Tuning a nanobody against a HigB family toxin

A lone glutamate lies on a strand among aromatic and aliphatic neighbours, the only acidic residue in the surface considered here. It belongs to the target, a HigB family toxin from a type II toxin-antitoxin system of Spirochaetota. The binder is a nanobody of 121 residues. All structures and shifts in binding come from a computational model that assesses predicted interfaces, and none is measured.

The target sequence is MLMNLMNEAKMLKETKRYSAVKKDLDVFRAKLKKCKATCFQEFKEDFPSADQVGNKTIAVCIDIRGNNYRLIIENFYALQRTYFVKFMNHKDYDRKYRS

The starting nanobody is QVQLVESGGGLVQAGGSLRLSCAASGYTLNNVPVGWFRQAPGKEREGVAAMSSLLDVSLYADSVKGRFTISRDKGKNTVYLQMDSLKPEDTATYYCAAALSKDSRSGYDQWGQGTQVTVSS

Structure prediction before any mutation:
Amino acid sequence: MLMNLMNEAKMLKETKRYSAVKKDLDVFRAKLKKCKATCFQEFKEDFPSADQVGNKTIAVCIDIRGNNYRLIIENFYALQRTYFVKFMNHKDYDRKYRS
Amino acid sequence: QVQLVESGGGLVQAGGSLRLSCAASGYTLNNVPVGWFRQAPGKEREGVAAMSSLLDVSLYADSVKGRFTISRDKGKNTVYLQMDSLKPEDTATYYCAAALSKDSRSGYDQWGQGTQVTVSS
Repeated sequence: MLMNLMNEAKMLKETKRYSAVKKDLDVFRAKLKKCKATCFQEFKEDFPSADQVGNKTIAVCIDIRGNNYRLIIENFYALQRTYFVKFMNHKDYDRKYRS
Repeated sequence: QVQLVESGGGLVQAGGSLRLSCAASGYTLNNVPVGWFRQAPGKEREGVAAMSSLLDVSLYADSVKGRFTISRDKGKNTVYLQMDSLKPEDTATYYCAAALSKDSRSGYDQWGQGTQVTVSS
């Protein structure tokens, strides 16, 4: 069973102002559609830049456009569903999620 | 030591209702992702319902959407699965699971021993 991005419209709306990353987000969406991960370790095999957010085990951040942006998602592996949470630049991410 | 203990299973006629409980000890579930799973004889275990830790979102398998409701009682450190309009195909062992590890490279790493739900026609 393949991962499915459940709130894709929200992601597209919230990232609209970042027109330069549209291609990178399209690559993410295409890779997610091929992802069969059942846990974080398997997910990281498909998305090597993935890190878990703080102490939350299903919340994941992914580097977009190298080290410029963070895409935050929640993966519900048992249901094969991914939810978009937030998209932000690396500096804002570090300020919010790094002490 | 963390333990998850399911209860509330049993035998019920089709169209009936059951409420499953998952009580946790040794850890507080308030900010922890929790899910319900089920496994029928001869089938693979499947996810039934899950709660987000970052979003105010509850998720359901298509087969139970509109009939099952996951909820959490923070004061009792307990997660529930309300199961309404039960069908014979809902017959399974139901498991509660939580994602507790801070450094985990995996998803749900704590599991209960399960509670049997049998729905007669």

Numbering is sequential along each chain. Each mutant is compared with the parent sequence, the best design up to that point. The first parent has no reliably modelled position on the target.

Should the binder carry L55M, L59A, R105T and Y108F, its predicted affinity will fall. Neither parent nor mutant docks convincingly, so contacts cannot explain the loss.

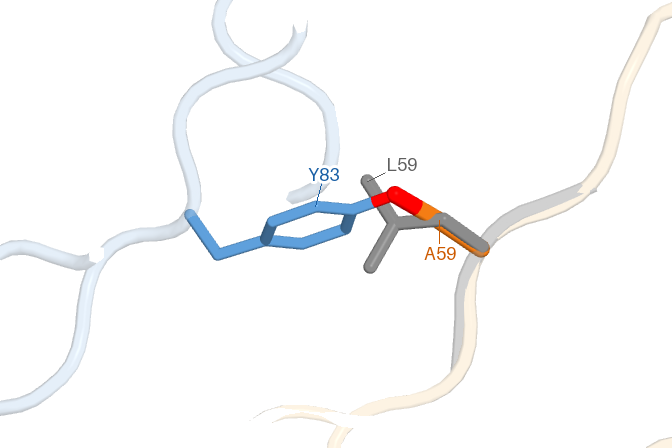
L59A near target Tyr83, with the old binder laid onto the new pose; in close-ups the old side chain is gray, the new one orange and target residues blue. In every panel, a dashed line is a polar contact in that particular model; only those that persist from model to model count as bonds in the text.

The mutant with A50W and S53H is predicted to bind less tightly than the parent sequence. Both changes enlarge small CDR2 residues, and the binder's placement stays uncertain.

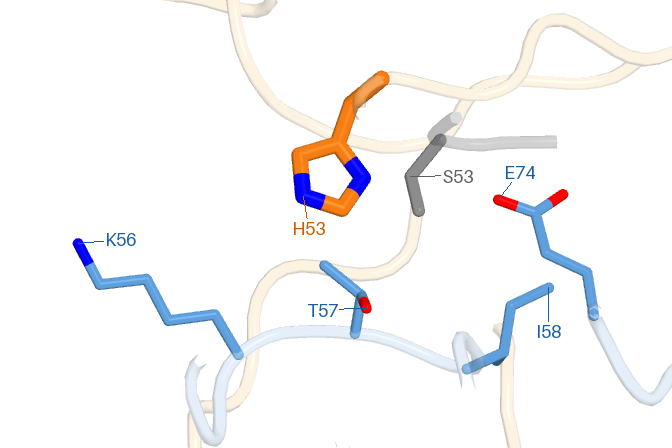
S53H with target Lys56, Thr57, Ile58 and Glu74.

When A50P and V57L are introduced, the modelled complex is weaker. Proline restricts the backbone and leucine adds a carbon, but there is no dependable interface in which to judge either.

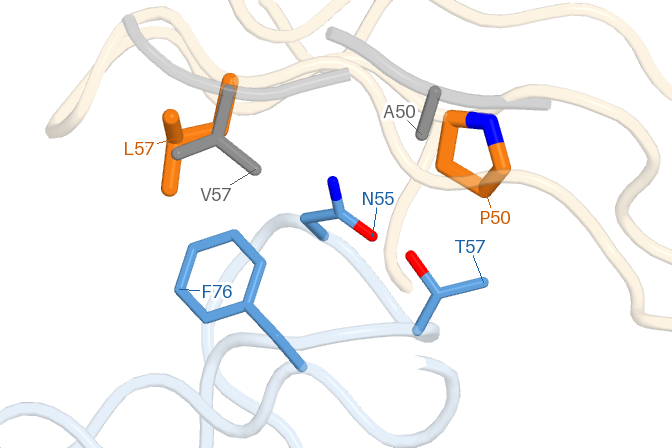
V57L and A50P with target Asn55, Thr57 and Phe76, the old binder laid onto the new pose.

For L59F with S104E, the predicted call is worse. An aromatic ring in CDR2 and an acid in CDR3 leave the docking unresolved.

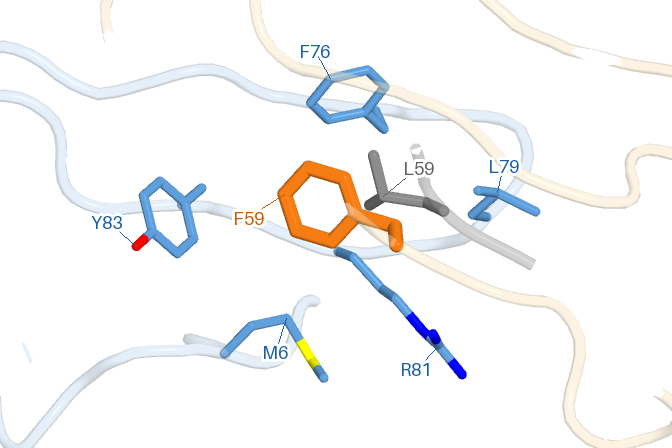
L59F with target Phe76, Leu79, Arg81 and Tyr83.

With L100D and S101E, predicted affinity holds about steady. These two CDR3 acids bring no defined binding mode, and the starting sequence remains the parent.

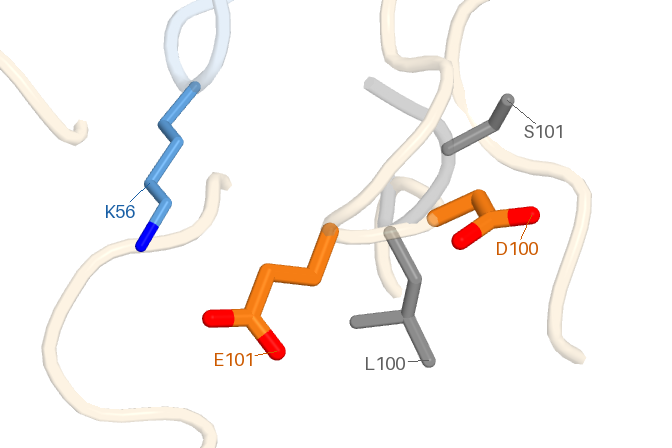
S101E and L100D near target Lys56, the old binder laid onto the new pose.

The mutant with L55H and S106F is predicted to bind more tightly, and both changes are carried forward. A defined interface now appears. In CDR2, His55 rests against the target's strand residues Tyr83 and Val85. In CDR3, Phe106 covers target Ala78 and forms a main-chain hydrogen bond with target Thr38. Both rings find nonpolar surface, which may help anchor the loops, though their contributions cannot be separated.

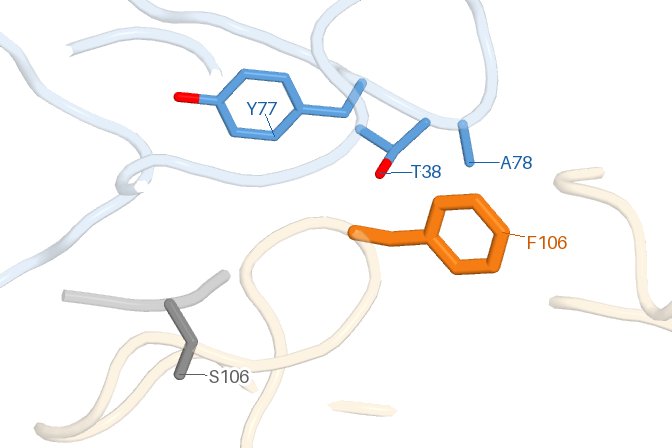
S106F with target Thr38, Tyr77 and Ala78, the old binder laid onto the new pose.

When K102N and R105P are introduced, the modelled complex is weaker. Both original CDR3 residues only graze the target. Asn102 gains contact with target Gln52 and a hydrogen bond to the target's Thr57 backbone, while Pro105 stays peripheral. However, binder Asp103 loses its hold on target Phe40, and binder Tyr60 its backbone bond to target Arg81. These losses apparently outweigh the local gain.

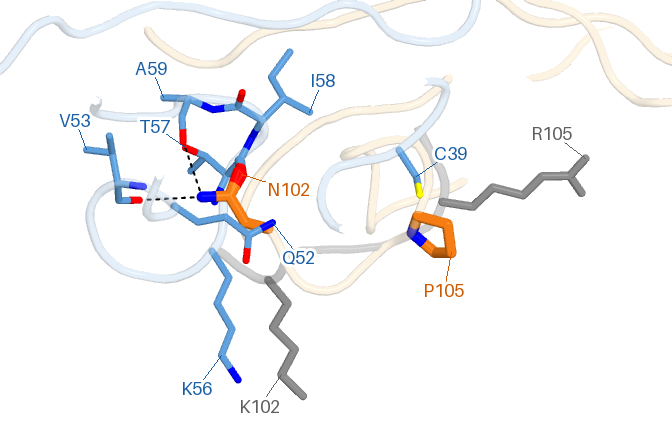
K102N and R105P with target Cys39, Gln52, Lys56 and Thr57.

For S53Y with D103Y, the predicted call is worse, and the binder can no longer be placed reliably. The parent's Ser53 skims target Lys56 and Glu74. Its Asp103 lies against target Cys39 and Phe40 and hydrogen-bonds to the backbone of Phe40 and Gln41. A compact carboxylate suits backbone amides at the start of a helix, a role tyrosine is unlikely to fill.

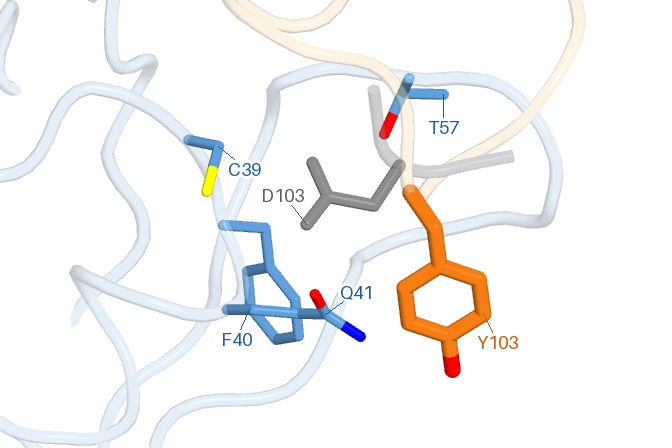
D103Y with target Cys39, Phe40, Gln41 and Thr57.

Should the binder carry A50S and L54F, its predicted affinity will fall sharply. In the parent, Ala50 meets target Phe76, and Leu54 meets target Glu74 and Val85. The mutant has no settled placement, perhaps because it puts a hydroxyl against an aromatic face and a rigid ring where leucine fits.

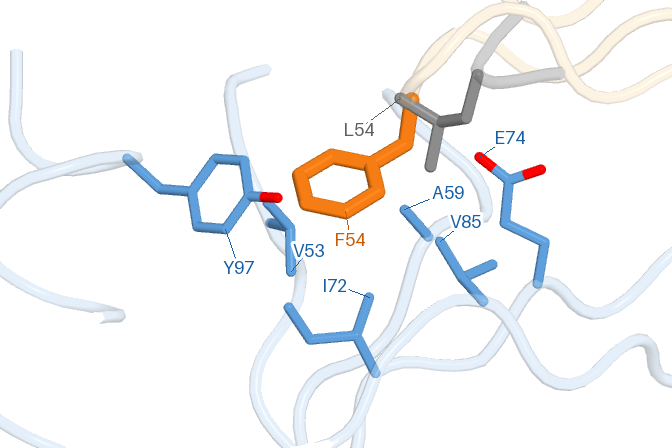
L54F with target Ile72, Glu74, Val85 and Tyr97.

The mutant with S53H and S104L is predicted to bind far less tightly, and its docking becomes uncertain. The two serines only brush the target, Ser53 at Lys56 and Glu74, and Ser104 at Cys39. Light contact evidently need not mean room for a larger side chain.

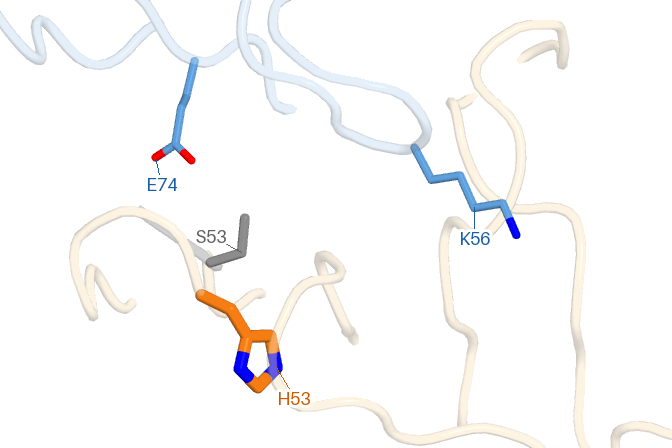
S53H with target Lys56 and Glu74.

When P33R, H55F, L59R and S104D are introduced, the modelled complex is much weaker and loses its defined arrangement. The parent's Pro33 in CDR1 contacts target Ile58, and its Leu59 contacts target Phe76. Arginines facing these hydrophobic residues are a plausible cause, although the other two changes may contribute.

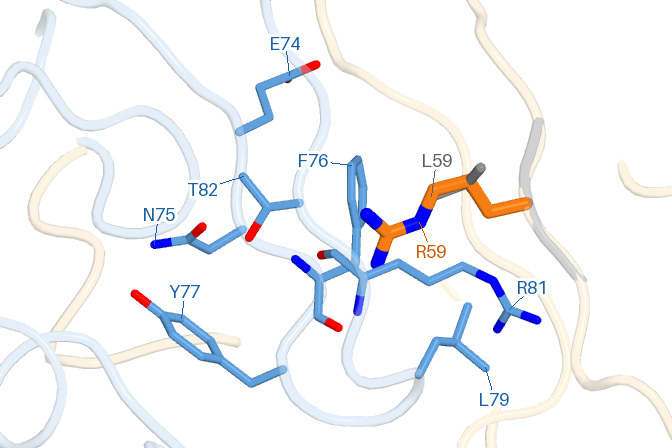
L59R with target Phe76, Leu79 and Arg81, the mutant laid onto the earlier design's pose.

For A50W, S53Q, L59A and A99Q, the predicted call is far worse, with no trustworthy placement. Ala50 and Leu59 both touch target Phe76 in the parent, and exchanging their size order does not preserve the fit. The glutamines may also crowd the spaces beside target Glu74 and Ile58.

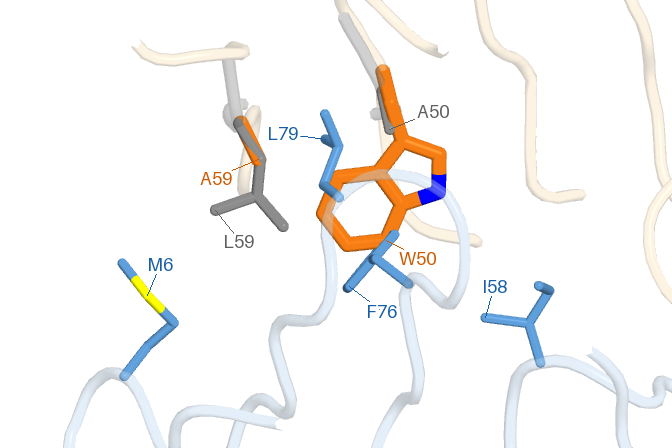
A50W and L59A with target Ile58, Phe76 and Leu79, the mutant laid onto the earlier design's pose.

With P33L, L54F, L59G and Y108Q, predicted affinity falls. The binder shifts, and Phe54 leaves target Glu74 and Val85 for target Val53, Thr57, Ala59 and Tyr97. Leu33 reaches target Phe76, but Gly59 gives up that ring and Gln108 gives up target Ile58. Binder Tyr60 and Asp103 lose their bonds to target Arg81 and Phe40, and new contacts elsewhere seem not to compensate.

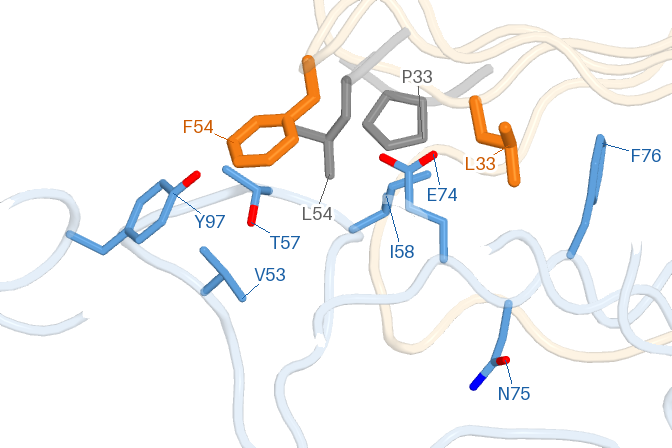
L54F and P33L with target Val53, Ile58, Phe76 and Tyr97.

The mutant with H55L and S101G is predicted to bind more tightly and becomes the parent sequence. The restored Leu55 keeps target Tyr83 and Val85 as partners, so histidine is not required there. Ser101 only brushes target Asn55, whereas Gly101 bonds through its backbone to target Gln52, possibly helped by glycine's flexibility. Binder Leu54 also gains a backbone bond to target Glu74, and binder Leu59 reaches target Tyr83.

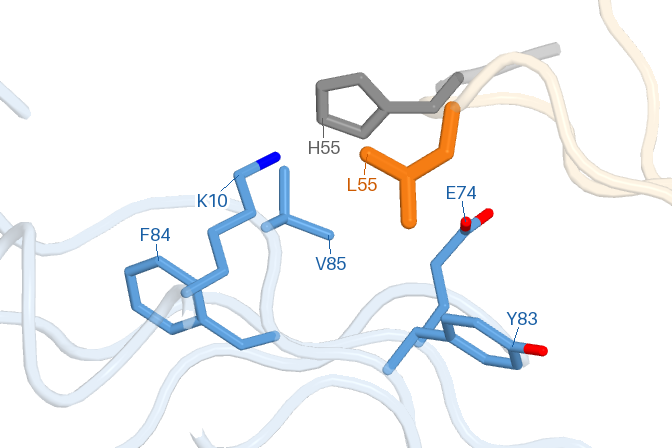
H55L with target Glu74, Tyr83 and Val85.

When L29I, N31D, P33A and V57I are introduced, the modelled complex is tighter, and all four are retained. Their contacts do not explain the gain. Ile29 stays clear of the target, while Asp31, Ala33 and Ile57 keep their respective partners, target Lys56, Ile58 and Tyr83. An acid near the lysine and an extra carbon against the tyrosine are reasonable guesses.

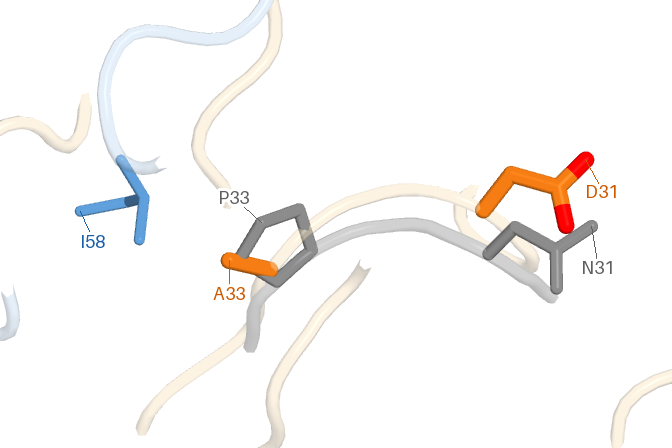
P33A and N31D with target Ile58.

For S53A with S104G, the predicted call is about the same, and the parent sequence stands. Ser53 by now bonds to target Glu74 through both backbone and side chain, and Ala53 keeps only the backbone bond. Gly104 remains marginal at target Cys39. Smallness seems to matter more than the hydroxyl at these positions.

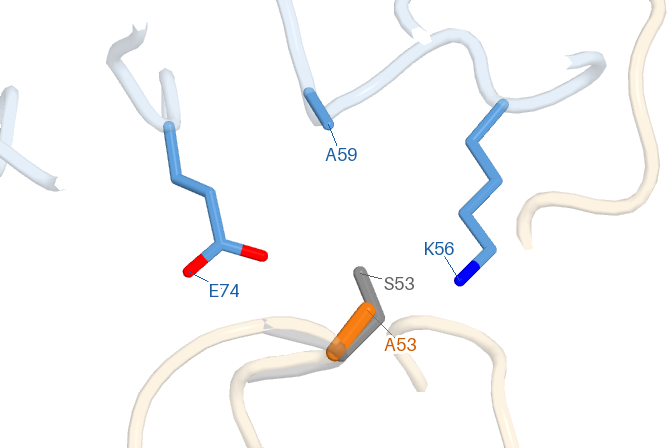
S53A with target Lys56, Ala59 and Glu74.

Should the binder carry I57V, L59M, D103T and S104M, its predicted affinity will fall steeply. Val57 and Met59 keep their partners, and Met59 adds target Leu79. Thr103, however, loses the bonds to the target's Phe40 and Gln41 backbone, and Met104 makes no lasting contact. Binder Gly101, Phe106 and Gly107 also lose backbone bonds, which suggests that the damage centres on CDR3.

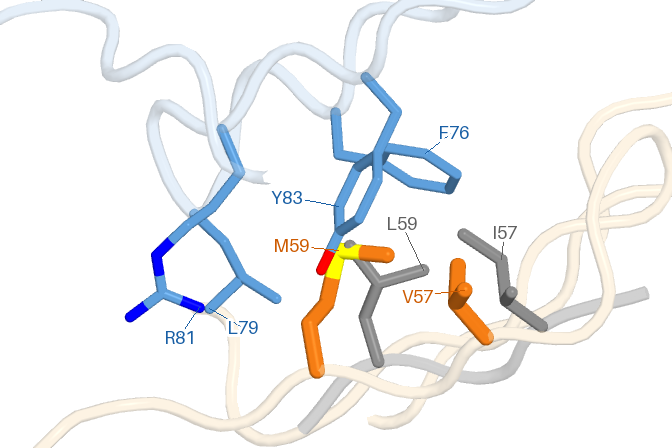
L59M and I57V with target Phe76, Leu79, Arg81 and Tyr83.

The mutant with A99V and F106Y is predicted to bind less tightly. Tyr106 reproduces the contacts of phenylalanine, and Val99 presses more fully against target Lys56, Thr57 and Ile58. Yet binder Asp31, Leu54 and Gly101 all lose backbone hydrogen bonds. The added bulk may hold the loops slightly away from the target.

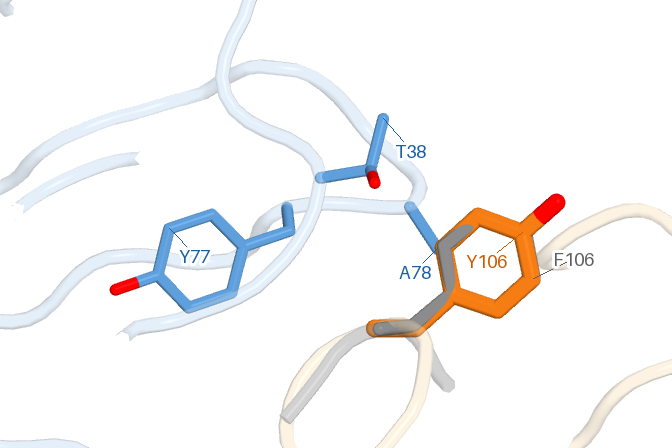
F106Y with target Thr38, Tyr77 and Ala78.

When L59W and G101R are introduced, the modelled complex is far weaker and has no clear geometry. The parent's Leu59 fits against target Phe76, Arg81 and Tyr83, and its Gly101 bonds to target Gln52. Either much larger replacement could obstruct that close approach.

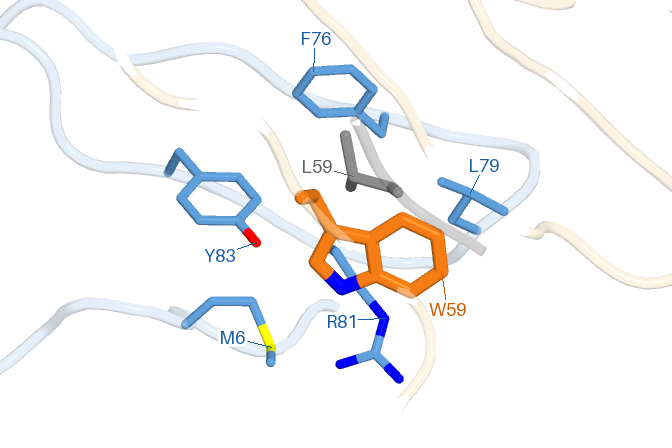
L59W with target Phe76, Leu79, Arg81 and Tyr83.

The best design overall carries L29I, N31D, P33A, V57I, S101G and S106F. It is predicted to bind far better than the start, although its interface is modelled with only moderate confidence.

Its sequence is QVQLVESGGGLVQAGGSLRLSCAASGYTINDVAVGWFRQAPGKEREGVAAMSSLLDISLYADSVKGRFTISRDKGKNTVYLQMDSLKPEDTATYYCAAALGKDSRFGYDQWGQGTQVTVSS

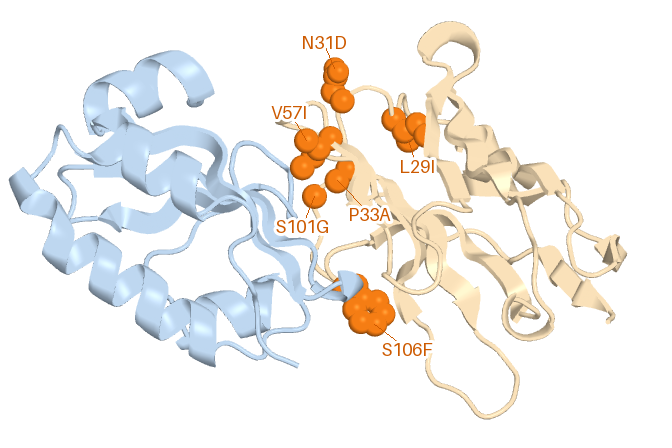
The final complex, with the target pale blue, the binder pale orange and side chains that differ from the start as orange spheres.

The predictions favor a binder that covers the target's hydrophobic strands with aliphatic side chains. Binder Leu54, Leu55, Ile57 and Leu59 lie across target Val85, Tyr83 and Phe76, with Ala50 also against Phe76, and Ala33 and Tyr108 meet target Ile58. Target Glu74 takes hydrogen bonds from binder Ser52 and the backbone at positions 53 and 54. The framework contributes too, with Tyr60 and Asp62 engaging target Arg81 by a backbone bond and a salt bridge, and Phe37 meeting target Ala78.

In CDR3, the predictions favor aspartate at 103 for the target's Phe40 and Gln41 backbone, phenylalanine at 106 over target Ala78, and glycines at 101 and 107 bonding to target Gln52 and Thr57. They disfavor bulk at binder positions 50, 53, 99 and 104, phenylalanine at 54, arginine facing hydrophobic surface, and replacing Leu59 or Asp103. Because the changes come in groups, these preferences are inferences, but added packing repeatedly fails to make up for lost backbone hydrogen bonds.